# Designing a nanobody against a cellobiose-specific PTS IIA component

The target is the PTS system cellobiose-specific IIA component from Carnobacteriaceae, or possibly one domain of it.

Target sequence: MEDLETIIFDIIIHSGNARALAYDALEKARSGEYKEIDRLMNECKEEMTLAHNTQTKLVQDEVRGEDVKISLLLIHAQDQLMTSMTEQTLIQQMIEMQKEINTLRE

Starting nanobody, numbered sequentially along the chain: QVQLVESGGGLVQPGGRLRLSCAASGFSLSDAFTQWYRQSPGTERELVAAILGGLDLTDYGDSVKGRFTISRDNAKTTVYLEMNSLKPEDTATYYCSANGDNKLYWGRGTQVTVSS

Co-folded model of the target and the binder:
Amino acid sequence: MEDLETIIFDIIIHSGNARALAYDALEKARSGEYKEIDRLMNECKEEMTLAHNTQTKLVQDEVRGEDVKISLLLIHAQDQLMTSMTEQTLIQQMIEMQKEINTLRE
Amino acid sequence: QVQLVESGGGLVQPGGRLRLSCAASGFSLSDAFTQWYRQSPGTERELVAAILGGLDLTDYGDSVKGRFTISRDNAKTTVYLEMNSLKPEDTATYYCSANGDNKLYWGRGTQVTVSS
């Protein structure tokens, strides 16, 4: 069983990677590099899945009766996971809007 | 322009040590997540070590914990991987990756070969 510090670290790494990939995809949409968008967003989904699965393991441990210690680092990990998930969702919609804008200006 | 350049790889005997460097240009590593990955032919890329910006927290893959140390020199915008007690199974291409400025960057990799 992974210790809590490793679990927290994995959430932070993978949610951060996902967020960065999503923003990179949005920049590719502005420049019209649409093939790169699909690759970046697929990588973003893979990273987000890793972060979410790791957080889910913590919840499962708590439900099973294990004592999960709350810390500022755990709160930071949760903050970053939730904000990254929100940004991914919003960025996906922004990408679709950018594609329409690009088409209208051709 | 952001660029990551790895250096310090080479051929070393079992039990030896190496220090890898990842030099960043075009952005600061002080707030970035910097990660070392490795990959041997025919295998998937493996996270070896990471250092989180802002808090300088570090973590390591199980196979290298206690032998490898990741550190950062903010004045030189460089992240290091100190590799001690090297084993043949550490043979791989080592890649530096940094998550900053809303992009995930990769270096080209540096080869580490541990062999008699």
């Amino acid at each position: 069983m992974e210790d809590l510090e490793t679990i927290i670290f994995d959430i932070i790494i993978h949610s951060g990677n996902a967020r960065a990939l999503a923003y990179d995809a949005l920049e590719k949409a502005r420049s019209g590099e649409y093939k790169e968008i699909d690759r970046l967003m697929n990588e973003c989904k893979e990273e987000m899945t890793l972060a979410h699965n790791t957080q889910t393991k913590l919840v499962q441990d708590e439900v099973r009766g294990e004592d999960v210690k709350i810390s500022l680092l755990l709160i930071h990990a949760q903050d970053q996971l939730m904000t990254s998930m929100t940004e991914q969702t919003l960025i996906q919609q922004m990408i679709e809007m950018q594609k329409e804008i690009n088409t209208l200006r051709e | 322009q952001v660029q990551l350049v790895e250096s310090g790889g080479g051929l070393v005997q079992p039990g030896g040590r190496l220090r890898l460097s990842c030099a960043a240009s075009g952005f600061s590593l002080s707030d970035a997540f910097t990660q070392w990955y490795r990959q041997s032919p025919g295998t998937e890329r493996e996270l070896v070590a990471a250092i989180l910006g802002g808090l300088d927290l570090t973590d390591y893959g199980d196979s290298v914990k206690g032998r490898f140390t990741i550190s950062r020199d903010n004045a030189k915008t460089t992240v290091y991987l100190e590799m001690n007690s090297l084993k043949p199974e550490d043979t791989a291409t080592y890649y530096c990756s940094a998550n900053g400025d809303n992009k995930l960057y990769w270096g080209r990799g540096t080869q580490v070969t541990v062999s008699s």

All structures and outcomes described here come from computation, not from measurement.

## L52Y

Problem: With the starting nanobody as the parent, what does L52Y in CDR2 do?

Solution: It is predicted to impair binding. The parent's L52 rests against target F9 and I12, a hydrophobic pair well suited to leucine. The mutant cannot be placed reliably on the target, so its contacts are unknown, but tyrosine's rigid ring and polar hydroxyl may fit this patch less well.

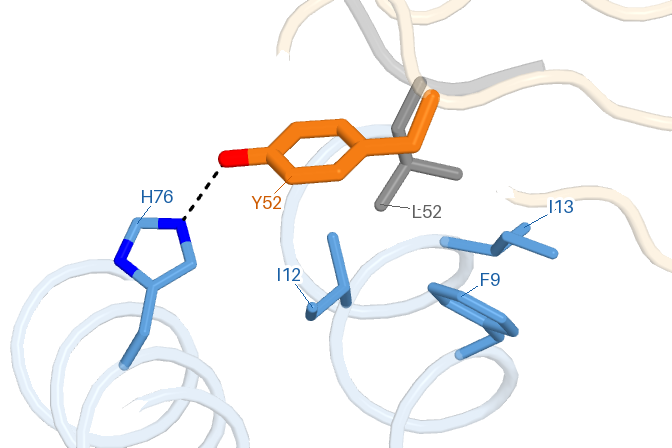
L52Y near target F9, I12, I13 and H76, with the old side chain gray, the new one orange and target residues blue. These views use one predicted model apiece and draw its polar contacts as dashes; only those that persist from model to model count as bonds in the text.

## L57F

Problem: How does the design with L57F, also in CDR2, compare with the parent?

Solution: Predicted binding is weaker. Binder L57 lies against target F9 and L73. Phenylalanine keeps the hydrophobic character, yet the modelled complex becomes uncertain, which suggests that shape matters here too.

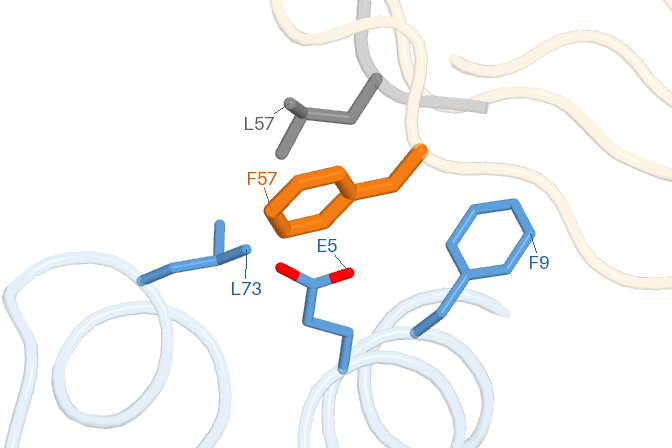
L57F with target E5, F9 and L73.

## N102Y

Problem: What happens when N102Y puts an aromatic ring in CDR3?

Solution: This design is expected to be a weaker binder. The parent's N102 sits against target Y23. Two tyrosines could in principle stack, but no dependable arrangement emerges to show that they do.

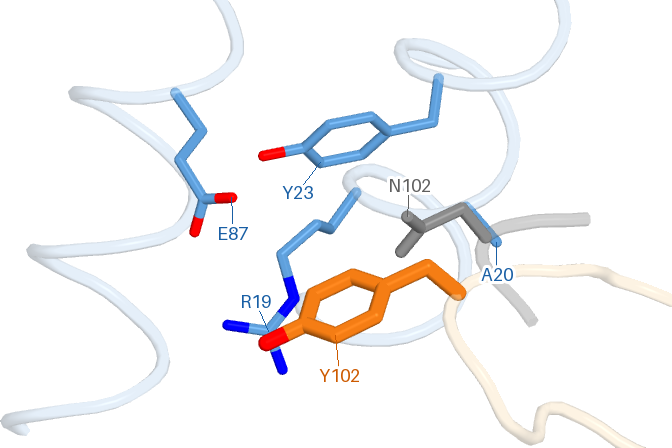
N102Y with target R19, A20, Y23 and E87.

## Q35L

Problem: What is the effect of the CDR1 mutation Q35L?

Solution: Predicted binding is reduced. Binder Q35 forms a hydrogen bond with target N17, which a leucine side chain cannot do. The mutant's placement is uncertain, but leaving the target's amide without this partner is a plausible cost.

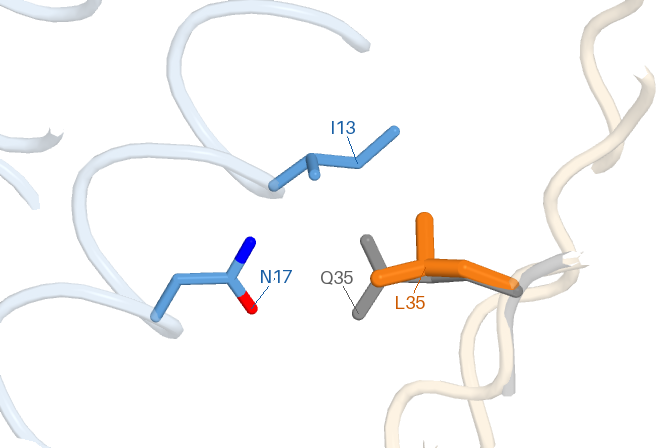
Q35L laid onto the parent's pose, with target I13 and N17.

## N102S

Problem: How does a small polar residue fare in CDR3, with N102S?

Solution: The mutation is predicted to impair binding, and the model settles on no clear binding mode. Serine may offer target Y23 less surface than asparagine does. Since the larger tyrosine also loses ground, a simple preference for more bulk is not the explanation.

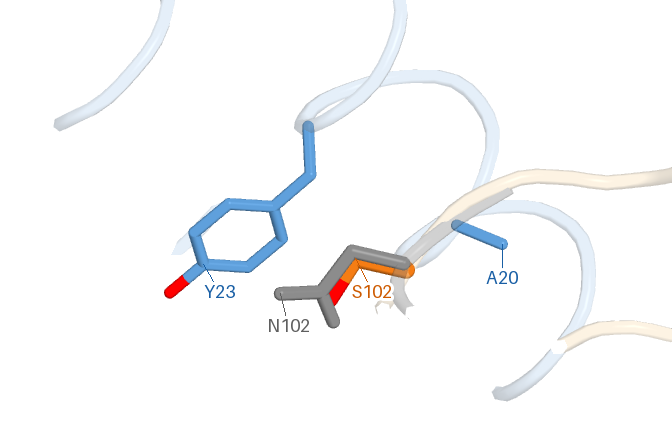
N102S laid onto the parent's pose, with target A20 and Y23.

## A50M

Problem: What follows from lengthening a CDR2 side chain with A50M?

Solution: A weaker binder is expected. The parent's A50 already reaches target F9 and I13 with a single methyl group. Methionine may need more room than is available, though the mutant is modelled too uncertainly to show a clash.

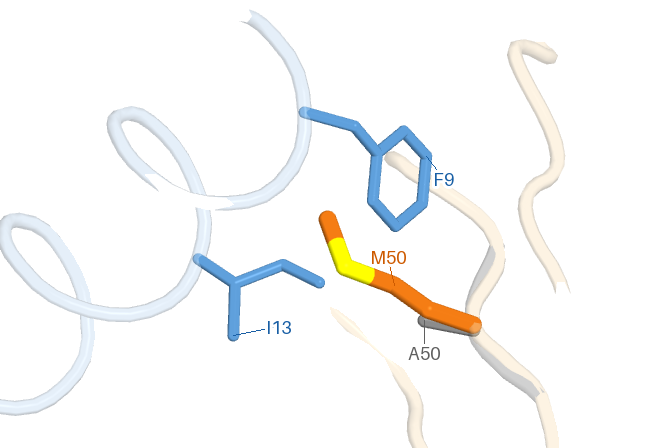
A50M laid onto the parent's pose, with target F9 and I13.

## L52M

Problem: Does the conservative CDR2 mutation L52M change the prediction?

Solution: Predicted binding is weaker, with no trustworthy placement on the target. Methionine is hydrophobic and close to leucine in size, but unbranched and more flexible. Leucine's particular shape may be what suits target F9 and I12.

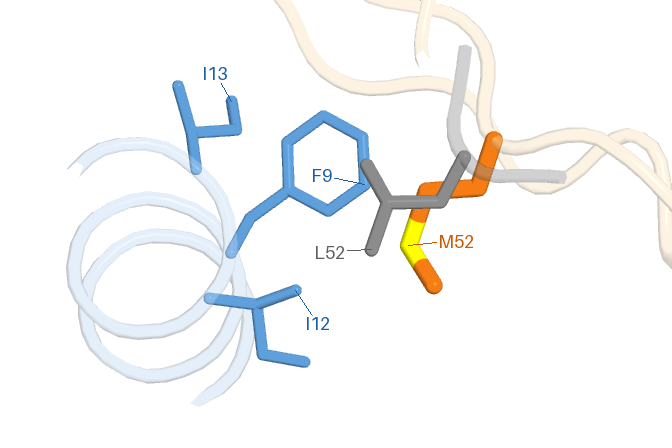
L52M with target F9, I12 and I13.

## N99V

Problem: How does the design with N99V in CDR3 fare?

Solution: It is expected to bind more weakly. Binder N99 makes hydrogen bonds to target N17 and to the backbone of target G16. Valine's side chain can make neither, but with the mutant's position unresolved, it is unclear whether the lost bonds or its branched shape are responsible.

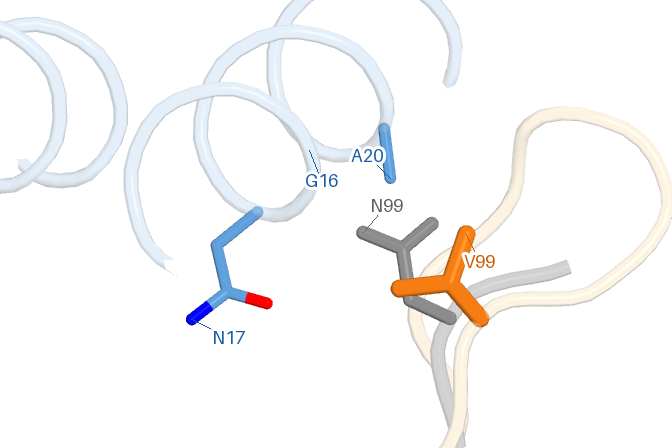
N99V with target G16, N17 and A20.

## D59E

Problem: What does D59E, which extends an acidic CDR2 side chain, do?

Solution: It is predicted to impair binding. Binder D59 touches target F9 and lies close to target D10, which is also negative. No reliable complex is obtained for the mutant. Glutamate retains the charge and adds length, so it may keep the repulsion while fitting less well.

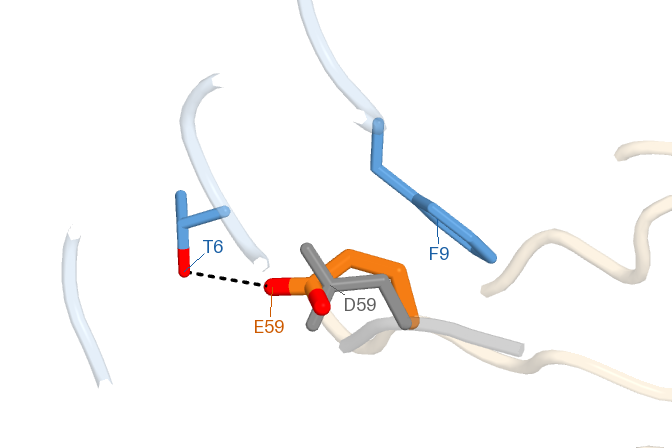
D59E with target T6 and F9.

## N99I

Problem: What comes of placing isoleucine in CDR3 with N99I?

Solution: Predicted binding is reduced, and the binding mode is again in doubt. Like valine, isoleucine branches next to the backbone and lacks the amide that reaches target G16 and N17. Such branching may be awkward against this stretch of helix.

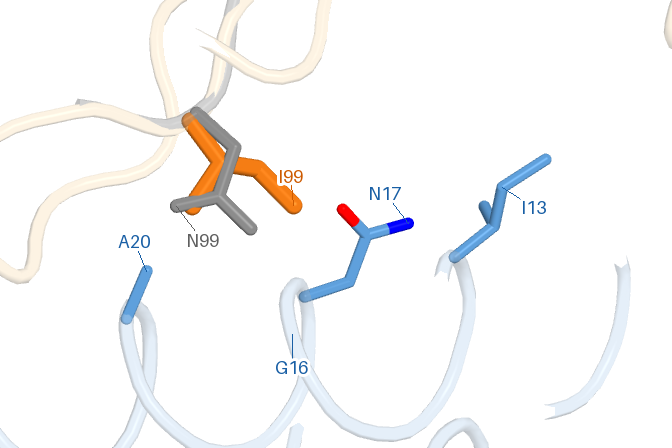
N99I laid onto the parent's pose, with target I13, G16, N17 and A20.

## N102V

Problem: How does the CDR3 mutation N102V compare with the parent?

Solution: Predicted binding is weaker. A compact hydrophobic group might seem a good neighbor for the ring of target Y23, but the design finds no convincing fit. Asparagine may also help shape the binder's loop in a way valine cannot.

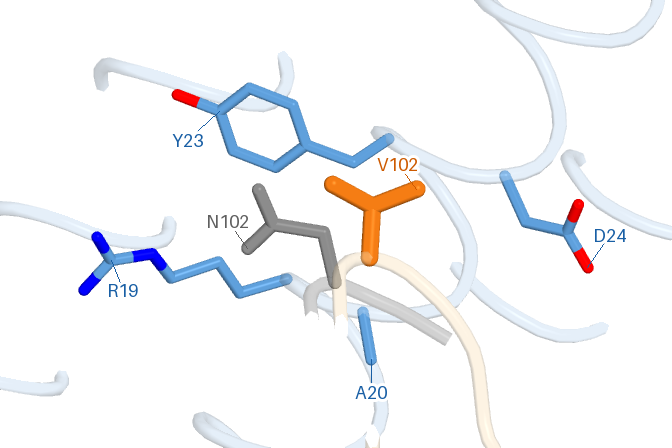
N102V laid onto the parent's pose, with target R19, A20, Y23 and D24.

## L52V

Problem: What happens when L52V shortens a CDR2 side chain?

Solution: The design is expected to be a weaker binder. Its contacts cannot be assigned, but valine may fall short of target F9 and I12. Larger, similar-sized and smaller replacements have now all trailed leucine, which points to a close match of shape.

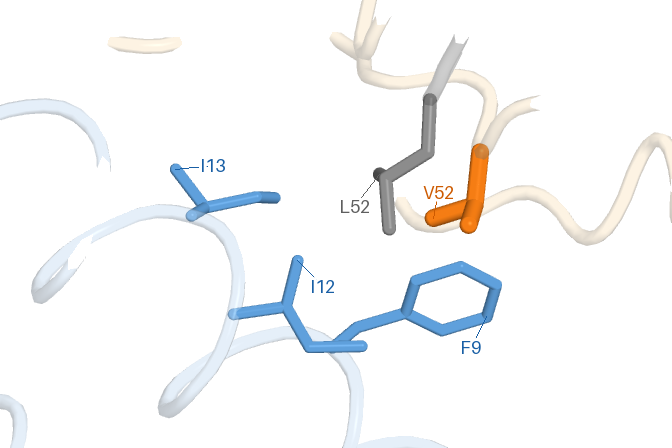
L52V with target F9, I12 and I13.

## D59N

Problem: What is the effect of exchanging an acid for an amide in CDR2, with D59N?

Solution: It is predicted to improve binding. Binder N59 keeps the contact with target F9, while the like-charge pairing with target D10 disappears. Elsewhere, binder K65 gains a salt bridge to target D3. Asparagine preserves aspartate's size without its charge, so relief of repulsion is a likely reason, consistent with the result for glutamate. This design becomes the parent.

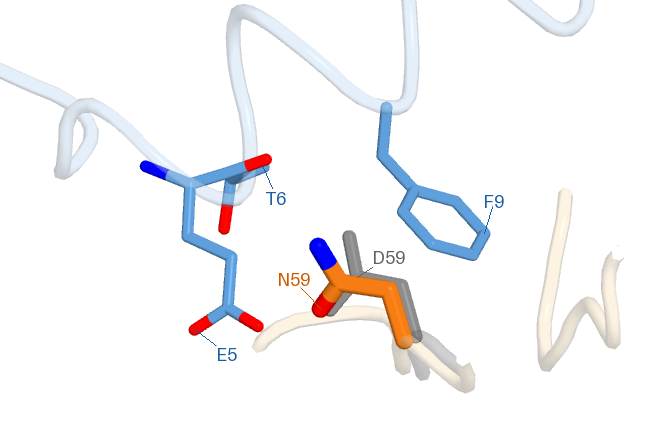
D59N with target E5, T6 and F9.

## K103Q

Problem: With D59N in the parent, what does K103Q in CDR3 do?

Solution: Predicted binding is much weaker. In this parent, binder K103 lies against target D24 and forms a salt bridge with target E27, though it is also near the positive target K28. The mutant has no well-defined position. Lysine's charge and reach beside the acidic residues may outweigh the nearby repulsion.

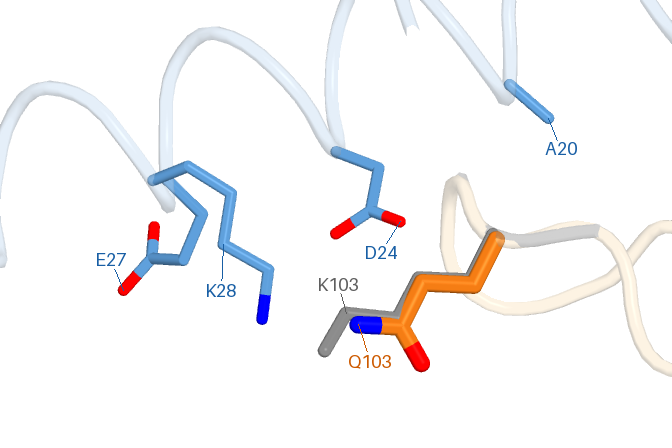
K103Q with target A20, D24, E27 and K28.

## A50V/L52K

Problem: How do the two CDR2 mutations A50V/L52K fare together?

Solution: The pair is predicted to impair binding, and the complex is poorly defined. In the parent, A50 meets target F9 and I13, and L52 meets target F9 and I12. Valine adds bulk and lysine brings a charge to this hydrophobic patch. Either could be costly, and this design cannot separate them.

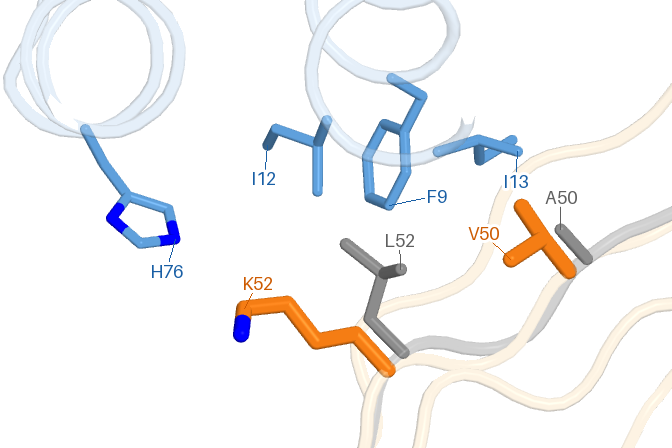
A50V/L52K with target F9, I12, I13 and H76.

## N102A

Problem: What results from trimming a CDR3 side chain to a methyl group with N102A?

Solution: A much weaker binder is expected, with no dependable model of its contacts. Alanine has less surface to offer target Y23. Together with tyrosine, serine and valine, it suggests a need for asparagine's specific shape and polarity, although the contacts do not explain why this drop is so large.

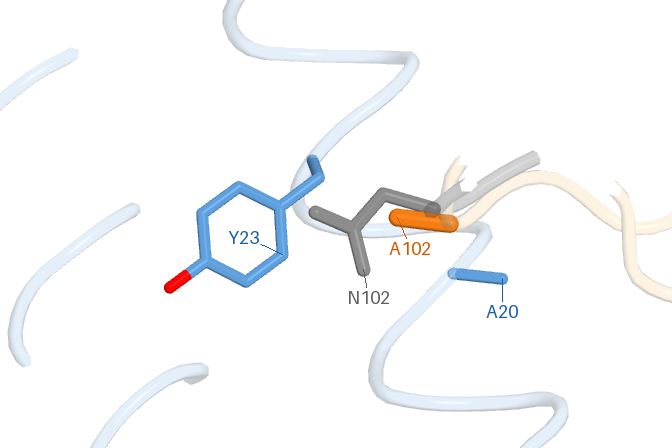
N102A laid onto the parent's pose, with target A20 and Y23.

## S28T/N99P

Problem: What does S28T/N99P, with one mutation in CDR1 and one in CDR3, do?

Solution: Predicted binding is stronger. Binder position 28 has no consistent target contact as either serine or threonine. P99 gives up asparagine's hydrogen bonds to target G16 and N17 and only grazes target G16 and A20.

Relative to the parent, binder F33 gains contact with target G16, and binder N102 gains a backbone-to-backbone hydrogen bond with target D24. The salt bridges from binder K65 to target D3 and from binder K103 to target E27 are lost, as is K103's closeness to target K28.

Proline may hold CDR3 in a favorable shape, which valine and isoleucine would not, but neither mutation is tested alone. Both are carried into the new parent.

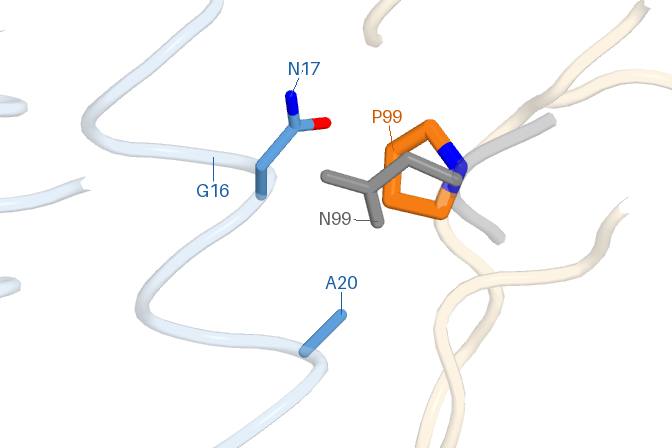
The N99P mutation with target G16, N17 and A20.

## L52W/P99D

Problem: How does L52W/P99D, spanning CDR2 and CDR3, compare with the new parent?

Solution: Predicted binding is greatly reduced, and the design cannot be positioned with confidence. Tryptophan is much bulkier than the leucine that meets target F9 and I12. Aspartate removes proline's backbone constraint and adds a charge where P99 skims target G16 and A20. The loss cannot be assigned to either mutation alone.

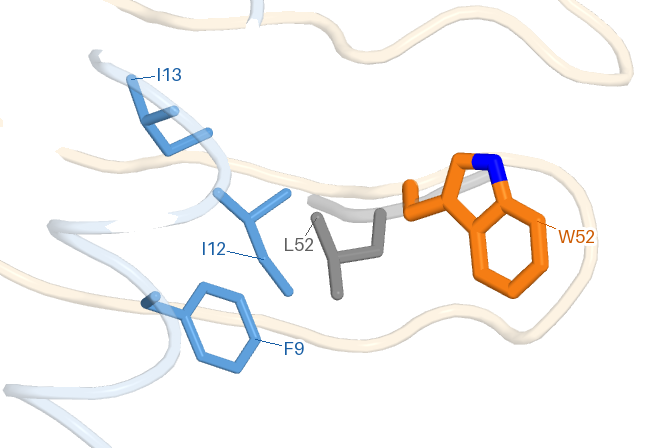
The L52W mutation laid onto the parent's pose, with target F9, I12 and I13.

## F33D

Problem: What happens when F33D replaces an aromatic CDR1 residue with an acid?

Solution: It is predicted to improve binding greatly. The parent's F33 touches target I12, I13, G16 and N17, whereas D33 touches only target I13. Meanwhile, binder Q35 gains contact with target I13, and binder P99 settles against target G16.

Removing the ring may let these neighbors approach the helix more closely. The contacts do not explain the size of the gain, or show whether aspartate's charge contributes. The mutation is kept.

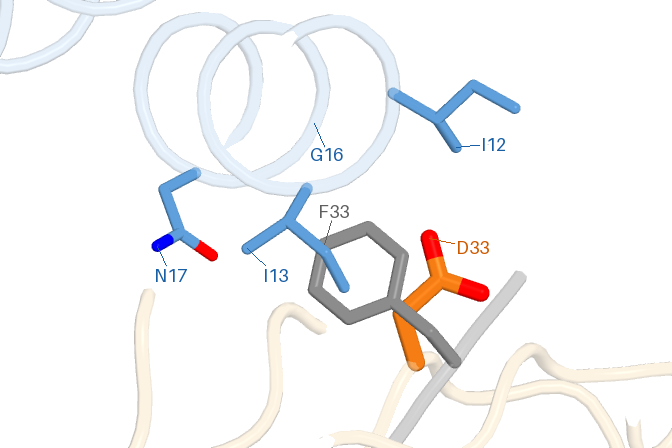
F33D with target I12, I13, G16 and N17.

## The best design

The best design overall carries S28T/F33D/D59N/N99P. It is expected to be a much stronger binder than the starting nanobody, and its interface is modelled with confidence.

Final sequence: QVQLVESGGGLVQPGGRLRLSCAASGFTLSDADTQWYRQSPGTERELVAAILGGLDLTNYGDSVKGRFTISRDNAKTTVYLEMNSLKPEDTATYYCSAPGDNKLYWGRGTQVTVSS

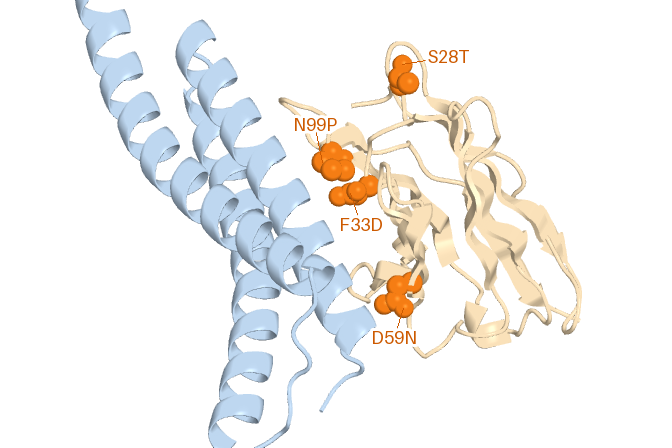
The whole final complex, with the target pale blue, the binder pale orange and the side chains that differ from the start as orange spheres.

## What this target wants from a binder

The predictions favor a closely fitted hydrophobic surface over the target's helical F9, I12, I13 and L73. In the final binder, A50 meets target I13, L52 meets target F9, I12 and I13, and L57 meets target F9 and L73. A small residue at binder position 50 and leucines at 52 and 57 are preferred to every alternative tried.

Around this patch, the predictions favor amides. Binder N59 touches target F9 and hydrogen bonds to target T6 without setting a negative charge beside target D10. Binder Q35 touches target I13 and hydrogen bonds to target N17. At binder position 33, the small aspartate is strongly favored over phenylalanine, even though it reaches less of the target.

In CDR3, the favored design has P99 against target G16, with the caveat that proline arrives together with T28. Binder N102 lies against target Y23 and bonds through its backbone to target D24. Lysine is preferred to glutamine at binder position 103, beside target D24, although its salt bridge to target E27 does not persist. Binder L104 covers target N17 and L21 but is never varied.

The predictions argue against extra bulk at binder positions 50, 52 and 57, an acid at 59, leucine at 35, valine or isoleucine at 99, and replacing N102. For this target, they favor a good fit and compatible charges over simply adding hydrophobic surface.